# Reading a Nanobody Interface Around an Exposed N-Terminus

## The chemical problem

The target is an ABC transporter ATPase from Bacteroidota, or possibly one domain of it; proteins of this class use ATP to power transport across membranes. The site is mixed in character. The target's first residues, Met1 to Pro4, form a loop that offers greasy side chains (Met1, Leu2) next to exposed backbone that can hydrogen-bond. Close by lie two positively charged residues, Arg62 and Arg112, and a loop at Asp110 and Gly111. A binder has to cover nonpolar surface, satisfy backbone polar groups and answer positive charge, all within one small footprint.

Target sequence: MLTPKIAHLPDFDDASRVWVYVSARPLSQAEAETLQEAIDDFTERWTAHNRALKAVGEVFARQFVLLMVDESQAGASGCSIDQSVHFLEAMSHQMGVDLLERMRFGWVEDGRLHMAHRDEFAEYVRSHRIGPSTLVVNTLVQTKRDLRERWLVSFDQSWHQRVV

The binder is a nanobody, a single antibody domain that makes contact mainly through three loops, CDR1, CDR2 and CDR3. Residue numbers simply count along each chain as shown.

Starting binder sequence: QVQLQESGGGLVQPGGSLRLSCAASGSIESIEYMGWYRQPPGKQREWVATIDSNGLAIYADSVKGRFAISRDNAKNTVYLQMNDLKPEDTAVYYCNAQDLDKDSWGQGTQVTVSS

In silico complex, binder last:
Amino acid sequence: MLTPKIAHLPDFDDASRVWVYVSARPLSQAEAETLQEAIDDFTERWTAHNRALKAVGEVFARQFVLLMVDESQAGASGCSIDQSVHFLEAMSHQMGVDLLERMRFGWVEDGRLHMAHRDEFAEYVRSHRIGPSTLVVNTLVQTKRDLRERWLVSFDQSWHQRVV
Amino acid sequence: QVQLQESGGGLVQPGGSLRLSCAASGSIESIEYMGWYRQPPGKQREWVATIDSNGLAIYADSVKGRFAISRDNAKNTVYLQMNDLKPEDTAVYYCNAQDLDKDSWGQGTQVTVSS
Repeated sequence: MLTPKIAHLPDFDDASRVWVYVSARPLSQAEAETLQEAIDDFTERWTAHNRALKAVGEVFARQFVLLMVDESQAGASGCSIDQSVHFLEAMSHQMGVDLLERMRFGWVEDGRLHMAHRDEFAEYVRSHRIGPSTLVVNTLVQTKRDLRERWLVSFDQSWHQRVV
Repeated sequence: QVQLQESGGGLVQPGGSLRLSCAASGSIESIEYMGWYRQPPGKQREWVATIDSNGLAIYADSVKGRFAISRDNAKNTVYLQMNDLKPEDTAVYYCNAQDLDKDSWGQGTQVTVSS
């Protein structure tokens, strides 16, 4: 998959809110399956003000965690967001992997997803392995529409230019 | 575990068109992406285009606007429509199917663009 499956769910509104998190390392197949099951359980029980959220989550490419809430029924609150962060912190501790990594970036090279820490990514930019037209992963998308349409963007149109 | 069969290659004049097909069989449920690669004479294999199961397509810069990848999920078949062909598009074109761990490759189909 070049984009997360949840970007294409027909029963979630395009304005659905999205949060993207990055694993500090690639997950194994078993780790990804365990995490996906835990995410499914969490999103089934996820609430705001004692109302169930219409929510879904995905472990994508063994590298990313995505959570999505269709706010047409009930919107996520600050407490709801705190619950999701606490869930990811607990899973990070349980699995021995930081799921809240902020400095690991993705790009497409030869039709494949690659990941590197910011310092290594910056070296690839300097050495022209990553060029202006290279597709990079936009982890700052905030809606289902943007997840579908702006998950992969060229480096020269991306926020990555400002942090390398 | 995944078998790929390409077809549709041939000889065409510059400015012409061809449509390549790649039918997938076997353990196809593990496939994350399908795509096309090509190997020009005397050069290394290079990526052409990739499509995911939702129909999102990405292209190498050299073929953007001229080539279109598509898929028919009912037939487990991926197509490469190649328009405005140039002599530099001459290559053996390989179908590829990927999961996160490994690739499967077709045997390739020759495309020759020559006046």

In the starting complex, CDR1 and CDR2 of the binder surround the target's Met1 and Leu2, while CDR3 reaches the arginines: binder Asp101 forms a salt bridge with target Arg62, and binder Asp103 forms one with target Arg112. Binder Trp47, from the framework, rests on target Asp110 and Gly111. The structures and the binding outcomes alike come from computation; they are presumably reasonable estimates, not measurements.

Each candidate below is compared with the template, meaning the best design so far.

## CDR2 beside Leu2

The first candidate carries Leu56→Phe. Leu56 sits in the binder's CDR2, where it lies against target Leu2. In simulations of the complex, the Leu56→Phe variant is predicted to bind about as favorably as the template, which stays unchanged. Phe56 touches target Leu2, Thr3 and Leu152, and its neighbors Asp52 and Asn54 gain hydrogen bonds to Thr3. The broader ring plausibly explains the wider contact, but the added contacts bring no clear predicted benefit.

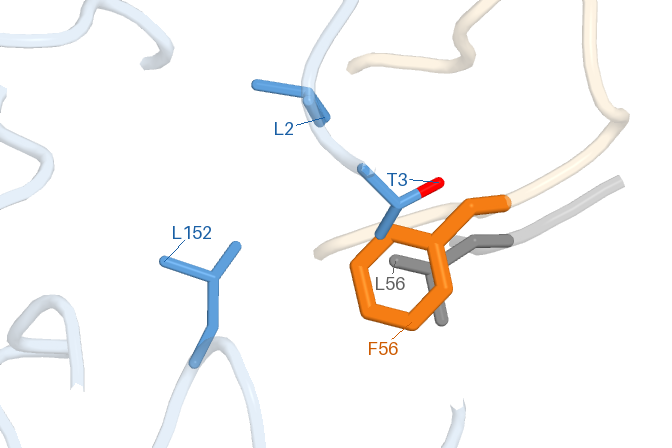
Leu56→Phe in close-up, with the old side chain in gray, the new one in orange and target residues Leu2, Thr3 and Leu152 in blue. Each close-up shows one of several predicted models, with close polar atoms joined by dashes; the text counts only contacts that most of the models share.

The next candidate tries Leu56→Arg at the same position, again replacing a side chain whose one contact is target Leu2. Swapping in Arg56 is predicted to leave the nanobody a weaker binder, and the template stands. Arg56 still lies against Leu2 and also meets Thr3, so contact alone does not account for the drop. A likely reason is that a charged side chain gains little from a nonpolar neighbor such as Leu2.

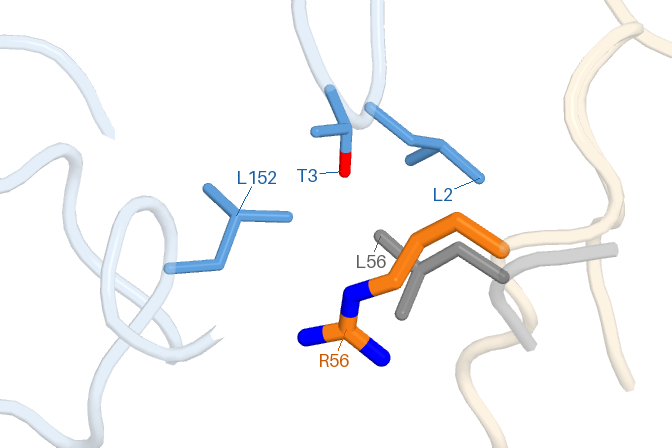
Leu56→Arg in close-up, with target residues Leu2, Thr3 and Leu152.

## CDR1 and CDR2 around Met1

Tyr33→Arg moves to the binder's CDR1. Tyr33 lies against target Met1 and Leu2, and its side chain hydrogen-bonds to the backbone of Met1. According to the structural model, Tyr33→Arg is expected to decrease binding sharply, so Tyr33 remains. The model no longer settles on a reliable placement, and no new contacts can be read from it. One plausible cause is the positive charge, which finds no partner in the nonpolar side chains of Met1 and Leu2.

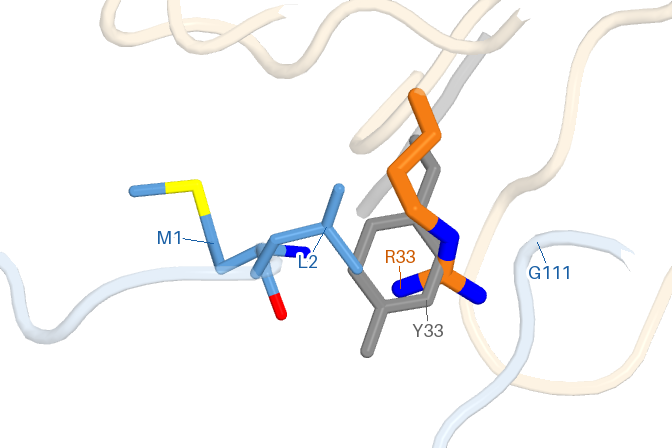
Tyr33→Arg in close-up, with target residues Met1, Leu2 and Gly111.

Asp52→Ile changes a CDR2 residue. Asp52 touches target Met1 and Leu2, and its side chain hydrogen-bonds to the backbone of Leu2. The predicted effect of Asp52→Ile on binding, judged against the template, is a large reduction, and the swap is dropped. The binding arrangement becomes too uncertain to interpret in detail. Isoleucine matches its greasy neighbors but cannot hydrogen-bond through its side chain, which probably leaves the Leu2 backbone without its partner.

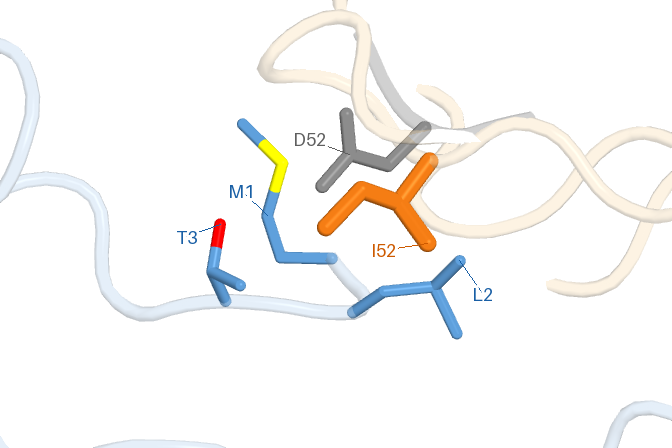
Asp52→Ile in close-up, the variant laid onto the earlier design's pose, with target residues Met1, Leu2 and Thr3.

Asn54→His stays in CDR2. Asn54 rests against target His8, on the helix that follows the N-terminal loop. This swap is expected to make the binder neither tighter nor looser than the template, which is kept as it was. His54 still meets His8 and adds contact with Met1. Its larger ring probably accounts for the extra reach, though the prediction assigns that reach no clear value.

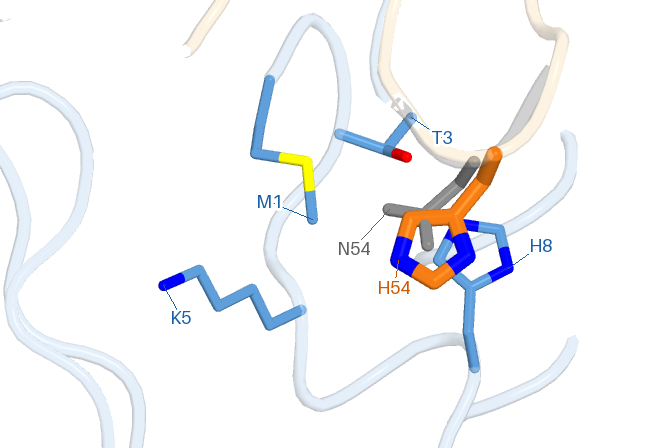
Asn54→His in close-up, with target residues Met1, Thr3, Lys5 and His8.

Asp52→Ala returns to the aspartate that bonds to the Leu2 backbone and touches Met1 and Leu2. The Asp52→Ala variant is predicted to lose a great deal of affinity, and Asp52 is retained. Once more the model offers no dependable arrangement to examine. Alanine is small, so bulk is an unlikely culprit; like isoleucine, it lacks a side chain able to hydrogen-bond, and that shared loss is the simpler inference.

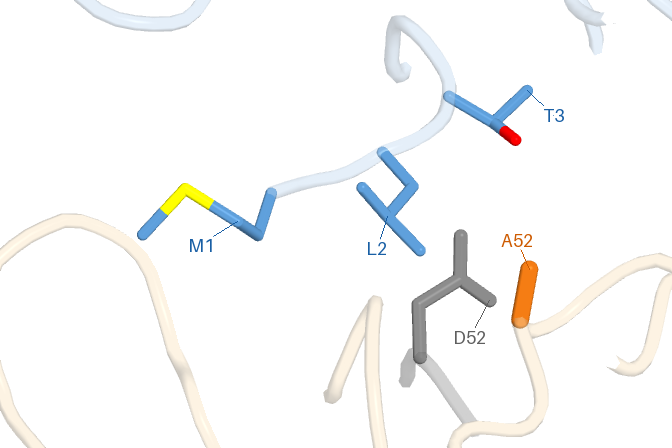
Asp52→Ala in close-up, with target residues Met1, Leu2 and Thr3.

Glu32→Trp tests the CDR1 neighbor of Tyr33. Glu32 is joined to target Met1 twice: its backbone hydrogen-bonds to the Met1 backbone, and so does its side chain. In simulations of the complex, the Glu32→Trp variant is predicted to bind far less favorably than the template, so Glu32 stays. The pose is not trustworthy enough to show what replaces those bonds. Tryptophan is bulky and cannot supply glutamate's negative charge; either difference could contribute.

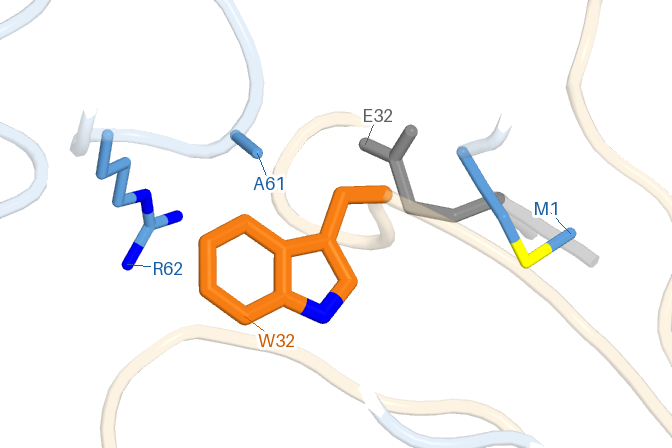
Glu32→Trp in close-up, with target residues Met1, Ala61 and Arg62.

## CDR3 beside Arg112 and Arg62

Gln98→Tyr turns to CDR3, where the side chain of Gln98 hydrogen-bonds to target Arg112. Swapping in Tyr98 is predicted to leave the nanobody a stronger binder, and the swap is carried forward into the template. Tyr98 lies against Arg112 in place of the glutamine's hydrogen bond. Aromatic rings often stack favorably on arginine side chains, which may be why the model prefers the exchange.

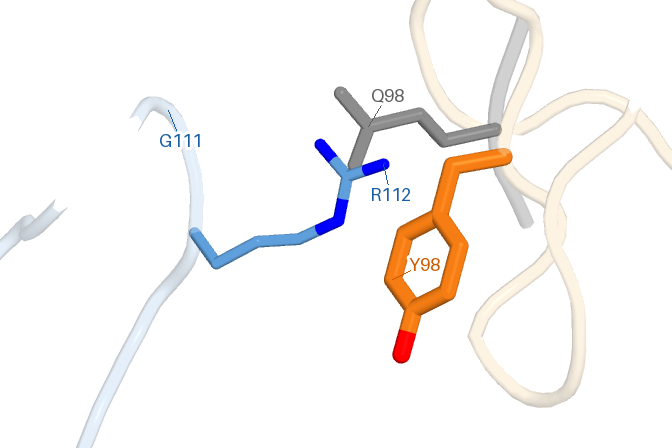
Gln98→Tyr in close-up, with target residues Gly111 and Arg112.

Leu100→Glu, tried on the template with Tyr98, replaces a CDR3 leucine that rests on target Arg62. According to the structural model, Leu100→Glu is expected to decrease binding, and Leu100 is kept. Glu100 finds no steady contact with the target, while elsewhere the binder loses the backbone bond from Glu32 to Met1 and the touch of Leu56 on Leu2. Opposite charge might seem suited to Arg62, but here it apparently does not make up for the lost nonpolar contact.

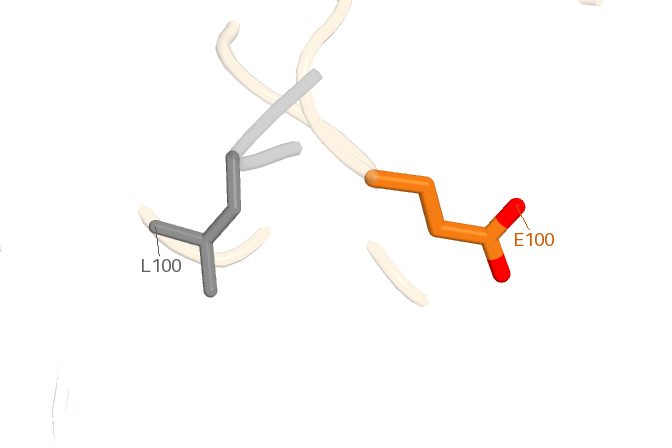
Leu100→Glu in close-up, the old binder laid onto the new pose, with no target residue close enough to be drawn.

Tyr98→Val revisits the ring that lies against target Arg112. The predicted effect of Tyr98→Val on binding, judged against the template, is a reduction, so Tyr98 remains. Val98 makes only marginal contact with Arg112, although Leu100 picks up a contact with target Gln29. Valine is much smaller than tyrosine and has no aromatic face, which fits the weaker predicted result.

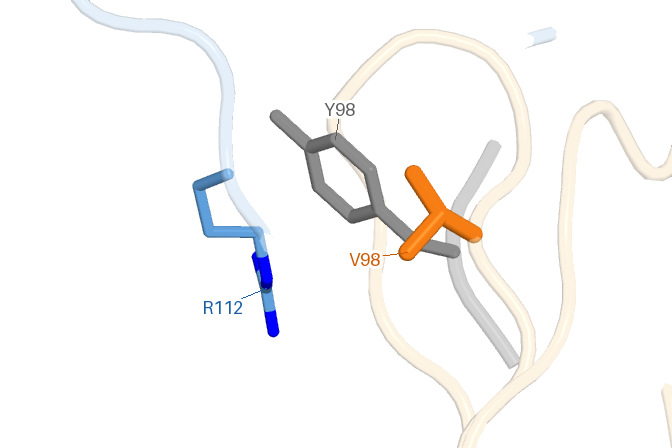
Tyr98→Val in close-up, with target residue Arg112.

## The Met1 to Thr3 stretch

Leu56→Phe appears again, now in a binder that carries Tyr98. In this template, Leu56 touches target Leu2 and Thr3. The swap is expected to make the binder tighter than the template, and Phe56 is carried forward. Phe56 keeps both contacts and adds Leu152; Asp52 gains a hydrogen bond to Thr3, and Asn54 gains one to the Thr3 backbone along with contact to Met1. Asp61 gives up its bond to target Ser133. Greater nonpolar surface is a reasonable explanation, but the contacts do not show why the same swap was neutral before Tyr98 was present.

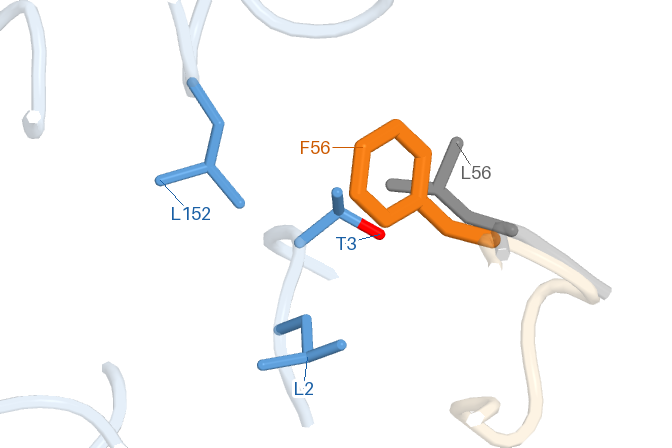
Leu56→Phe in close-up, with target residues Leu2, Thr3 and Leu152.

Tyr33→Asn is set in the template with Tyr98 and Phe56, where Tyr33 lies against target Met1, Leu2 and Arg112. The Tyr33→Asn variant is predicted to gain affinity, and Asn33 joins the template. The asparagine side chain hydrogen-bonds to the Met1 backbone and still touches Met1, though it gives up Leu2 and Arg112. Nearby, Thr50 now meets Gly111 and Asn54 bonds to the Pro4 backbone, while Glu32 exchanges its side-chain bond to the Met1 backbone for simple contact with Met1. A small, polar, uncharged residue seems to suit this exposed backbone.

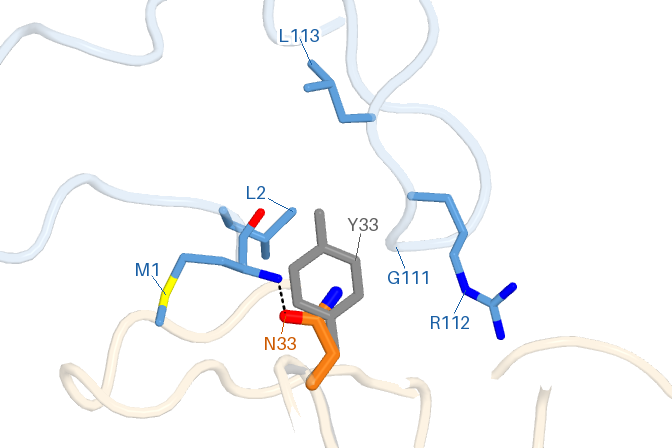
Tyr33→Asn in close-up, with target residues Met1, Leu2, Gly111, Arg112 and Leu113.

## Arg112, Leu2 and Gly111

Tyr98→Asp replaces the aromatic ring resting on target Arg112 with a negative charge. In simulations of the complex, the Tyr98→Asp variant is predicted to bind less favorably than the template, which keeps Tyr98. Asp98 does form a salt bridge with Arg112, but Asn96 loses its hydrogen bond to that same arginine, and Thr50 loses Gly111. The new charge pair apparently cannot repay the loss of the ring and its surroundings.

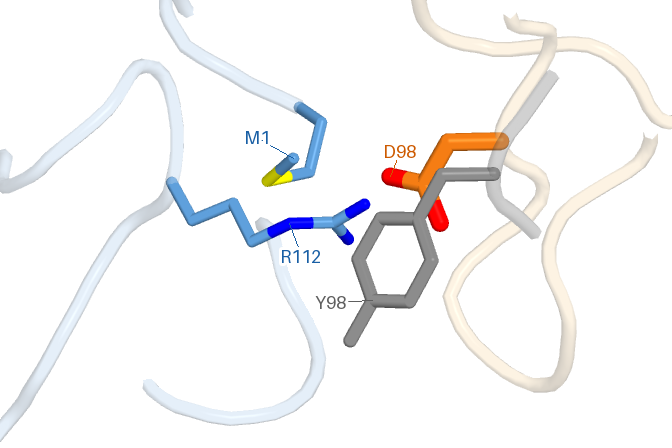
Tyr98→Asp in close-up, with target residues Met1 and Arg112.

Phe56→Trp enlarges the CDR2 ring that touches target Leu2, Thr3 and Leu152. Swapping in Trp56 is predicted to leave the nanobody a weaker binder, so Phe56 stays. Trp56 keeps Leu2 and Thr3 but meets Glu149 instead of Leu152. Around it, Thr50 and Ile58 shift from Gly111 to Leu2 and Leu135 respectively, Tyr37 gains a bond to the Asp110 backbone, and Asn54 loses its bond to the Pro4 backbone. The extra bulk may be more than this spot accommodates well.

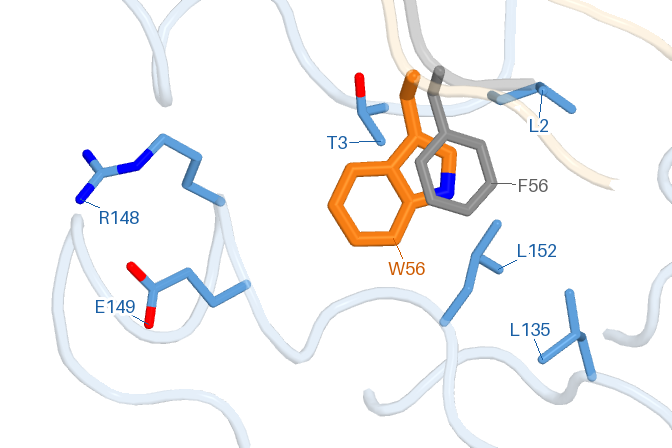
Phe56→Trp in close-up, with target residues Leu2, Thr3, Leu135, Arg148, Glu149 and Leu152.

Thr50→His concerns the CDR2 threonine that rests on target Gly111. According to the structural model, Thr50→His is expected to decrease binding, and Thr50 is retained. The histidine is larger, yet its contact with Gly111 is only slight. A compact side chain probably fits better beside this glycine.

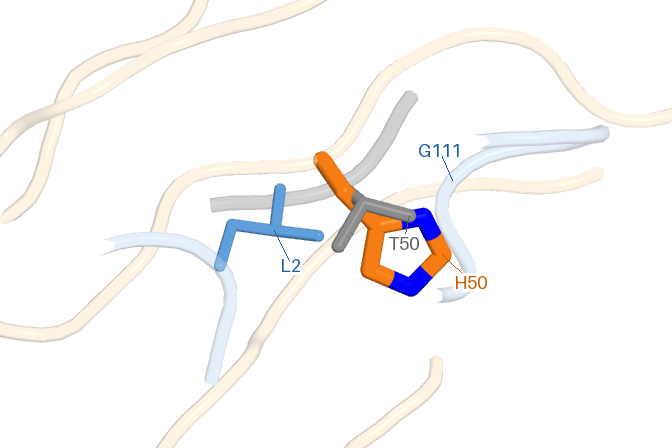
Thr50→His in close-up, with target residues Leu2 and Gly111.

## From Met1 to Arg62

Asn33→Glu exchanges the CDR1 asparagine, which touches target Met1 and hydrogen-bonds to its backbone, for a longer, charged residue. The predicted effect of Asn33→Glu on binding, judged against the template, is a reduction, and Asn33 stays. Glu33 preserves the backbone bond and the Met1 contact and even adds Leu2. Elsewhere, Thr50 loses Gly111, and Leu100 trades Ala61 for Gln29. The direct contacts do not explain the result; the cost of placing a charge beside nonpolar groups is one possibility.

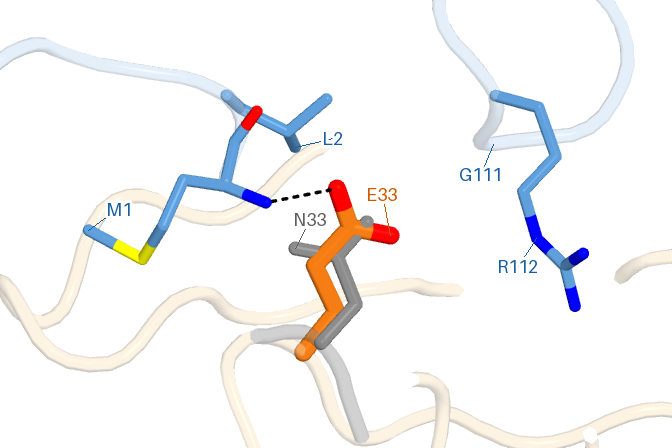
Asn33→Glu in close-up, with target residues Met1, Leu2, Gly111 and Arg112.

Leu100→Thr shortens the CDR3 leucine that lies against target Ala61 and Arg62. This swap is predicted to make the binder looser than the template, and Leu100 is kept. Thr100 still touches Arg62 but loses Ala61. New hydrogen bonds from Glu32 to the Met1 backbone and from Tyr37 to the Asp110 backbone do not offset the predicted loss. Threonine is smaller and more polar, so it offers less nonpolar surface here.

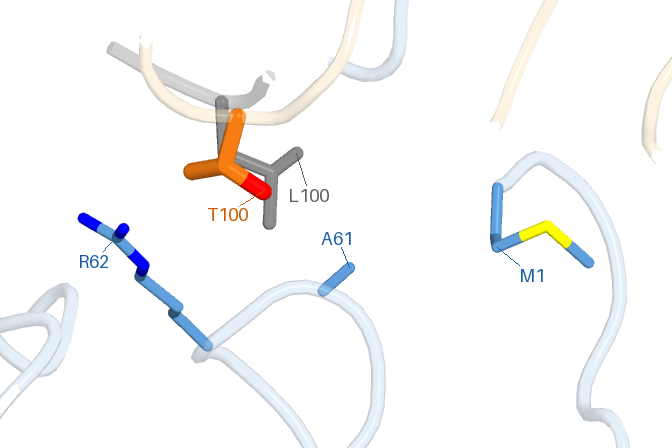
Leu100→Thr in close-up, with target residues Met1, Ala61 and Arg62.

## The resulting design

The best design overall is the template that carries Gln98→Tyr, Leu56→Phe and Tyr33→Asn. It is predicted to bind far better than the starting binder, in a confidently modelled pose.

Final binder sequence: QVQLQESGGGLVQPGGSLRLSCAASGSIESIENMGWYRQPPGKQREWVATIDSNGFAIYADSVKGRFAISRDNAKNTVYLQMNDLKPEDTAVYYCNAYDLDKDSWGQGTQVTVSS

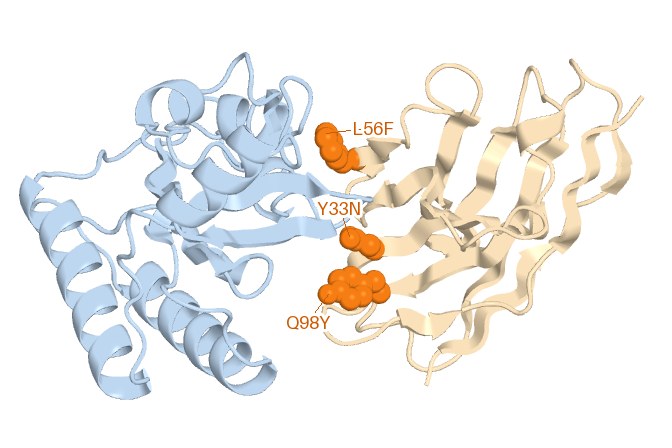
The whole final complex, with the target in pale blue, the binder in pale orange and the side chains that differ from the start as orange spheres.

## What this target wants from a binder

Around the target's N-terminal loop, the predictions favor polar groups that can reach backbone. Position 52 calls for aspartate: both replacements without a hydrogen-bonding side chain are predicted to be severely damaging. Position 33 favors small, neutral asparagine; tyrosine is predicted to be workable, glutamate weaker than asparagine, and arginine much worse than tyrosine. Glutamate at position 32 also appears important, though tryptophan is the only alternative examined. Position 54 appears to tolerate either asparagine or histidine.

Beside Leu2 and Leu152, position 56 favors phenylalanine, with a caveat: its predicted advantage over leucine appears only once Tyr98 is in place. Arginine and the bulkier tryptophan are best avoided there. At position 50, next to Gly111, compact threonine is preferred to histidine, the one substitute tried.

Along the arginines, position 98 wants a broad aromatic side chain against Arg112. Glutamine's hydrogen bond, valine's small surface and aspartate's salt bridge are all predicted to serve less well. Position 100 wants leucine, whose nonpolar bulk appears to suit Ala61 and Arg62 better than glutamate or threonine. Asp101 and Asp103 already supply salt bridges to Arg62 and Arg112, and Trp47 covers Asp110 and Gly111; these three were never varied, so their importance is inferred from contacts alone.

The broader lesson is that a new contact is not automatically a gain. In these predictions, a swap tends to help when its size and polarity suit the local surface and the neighboring contacts hold up around it.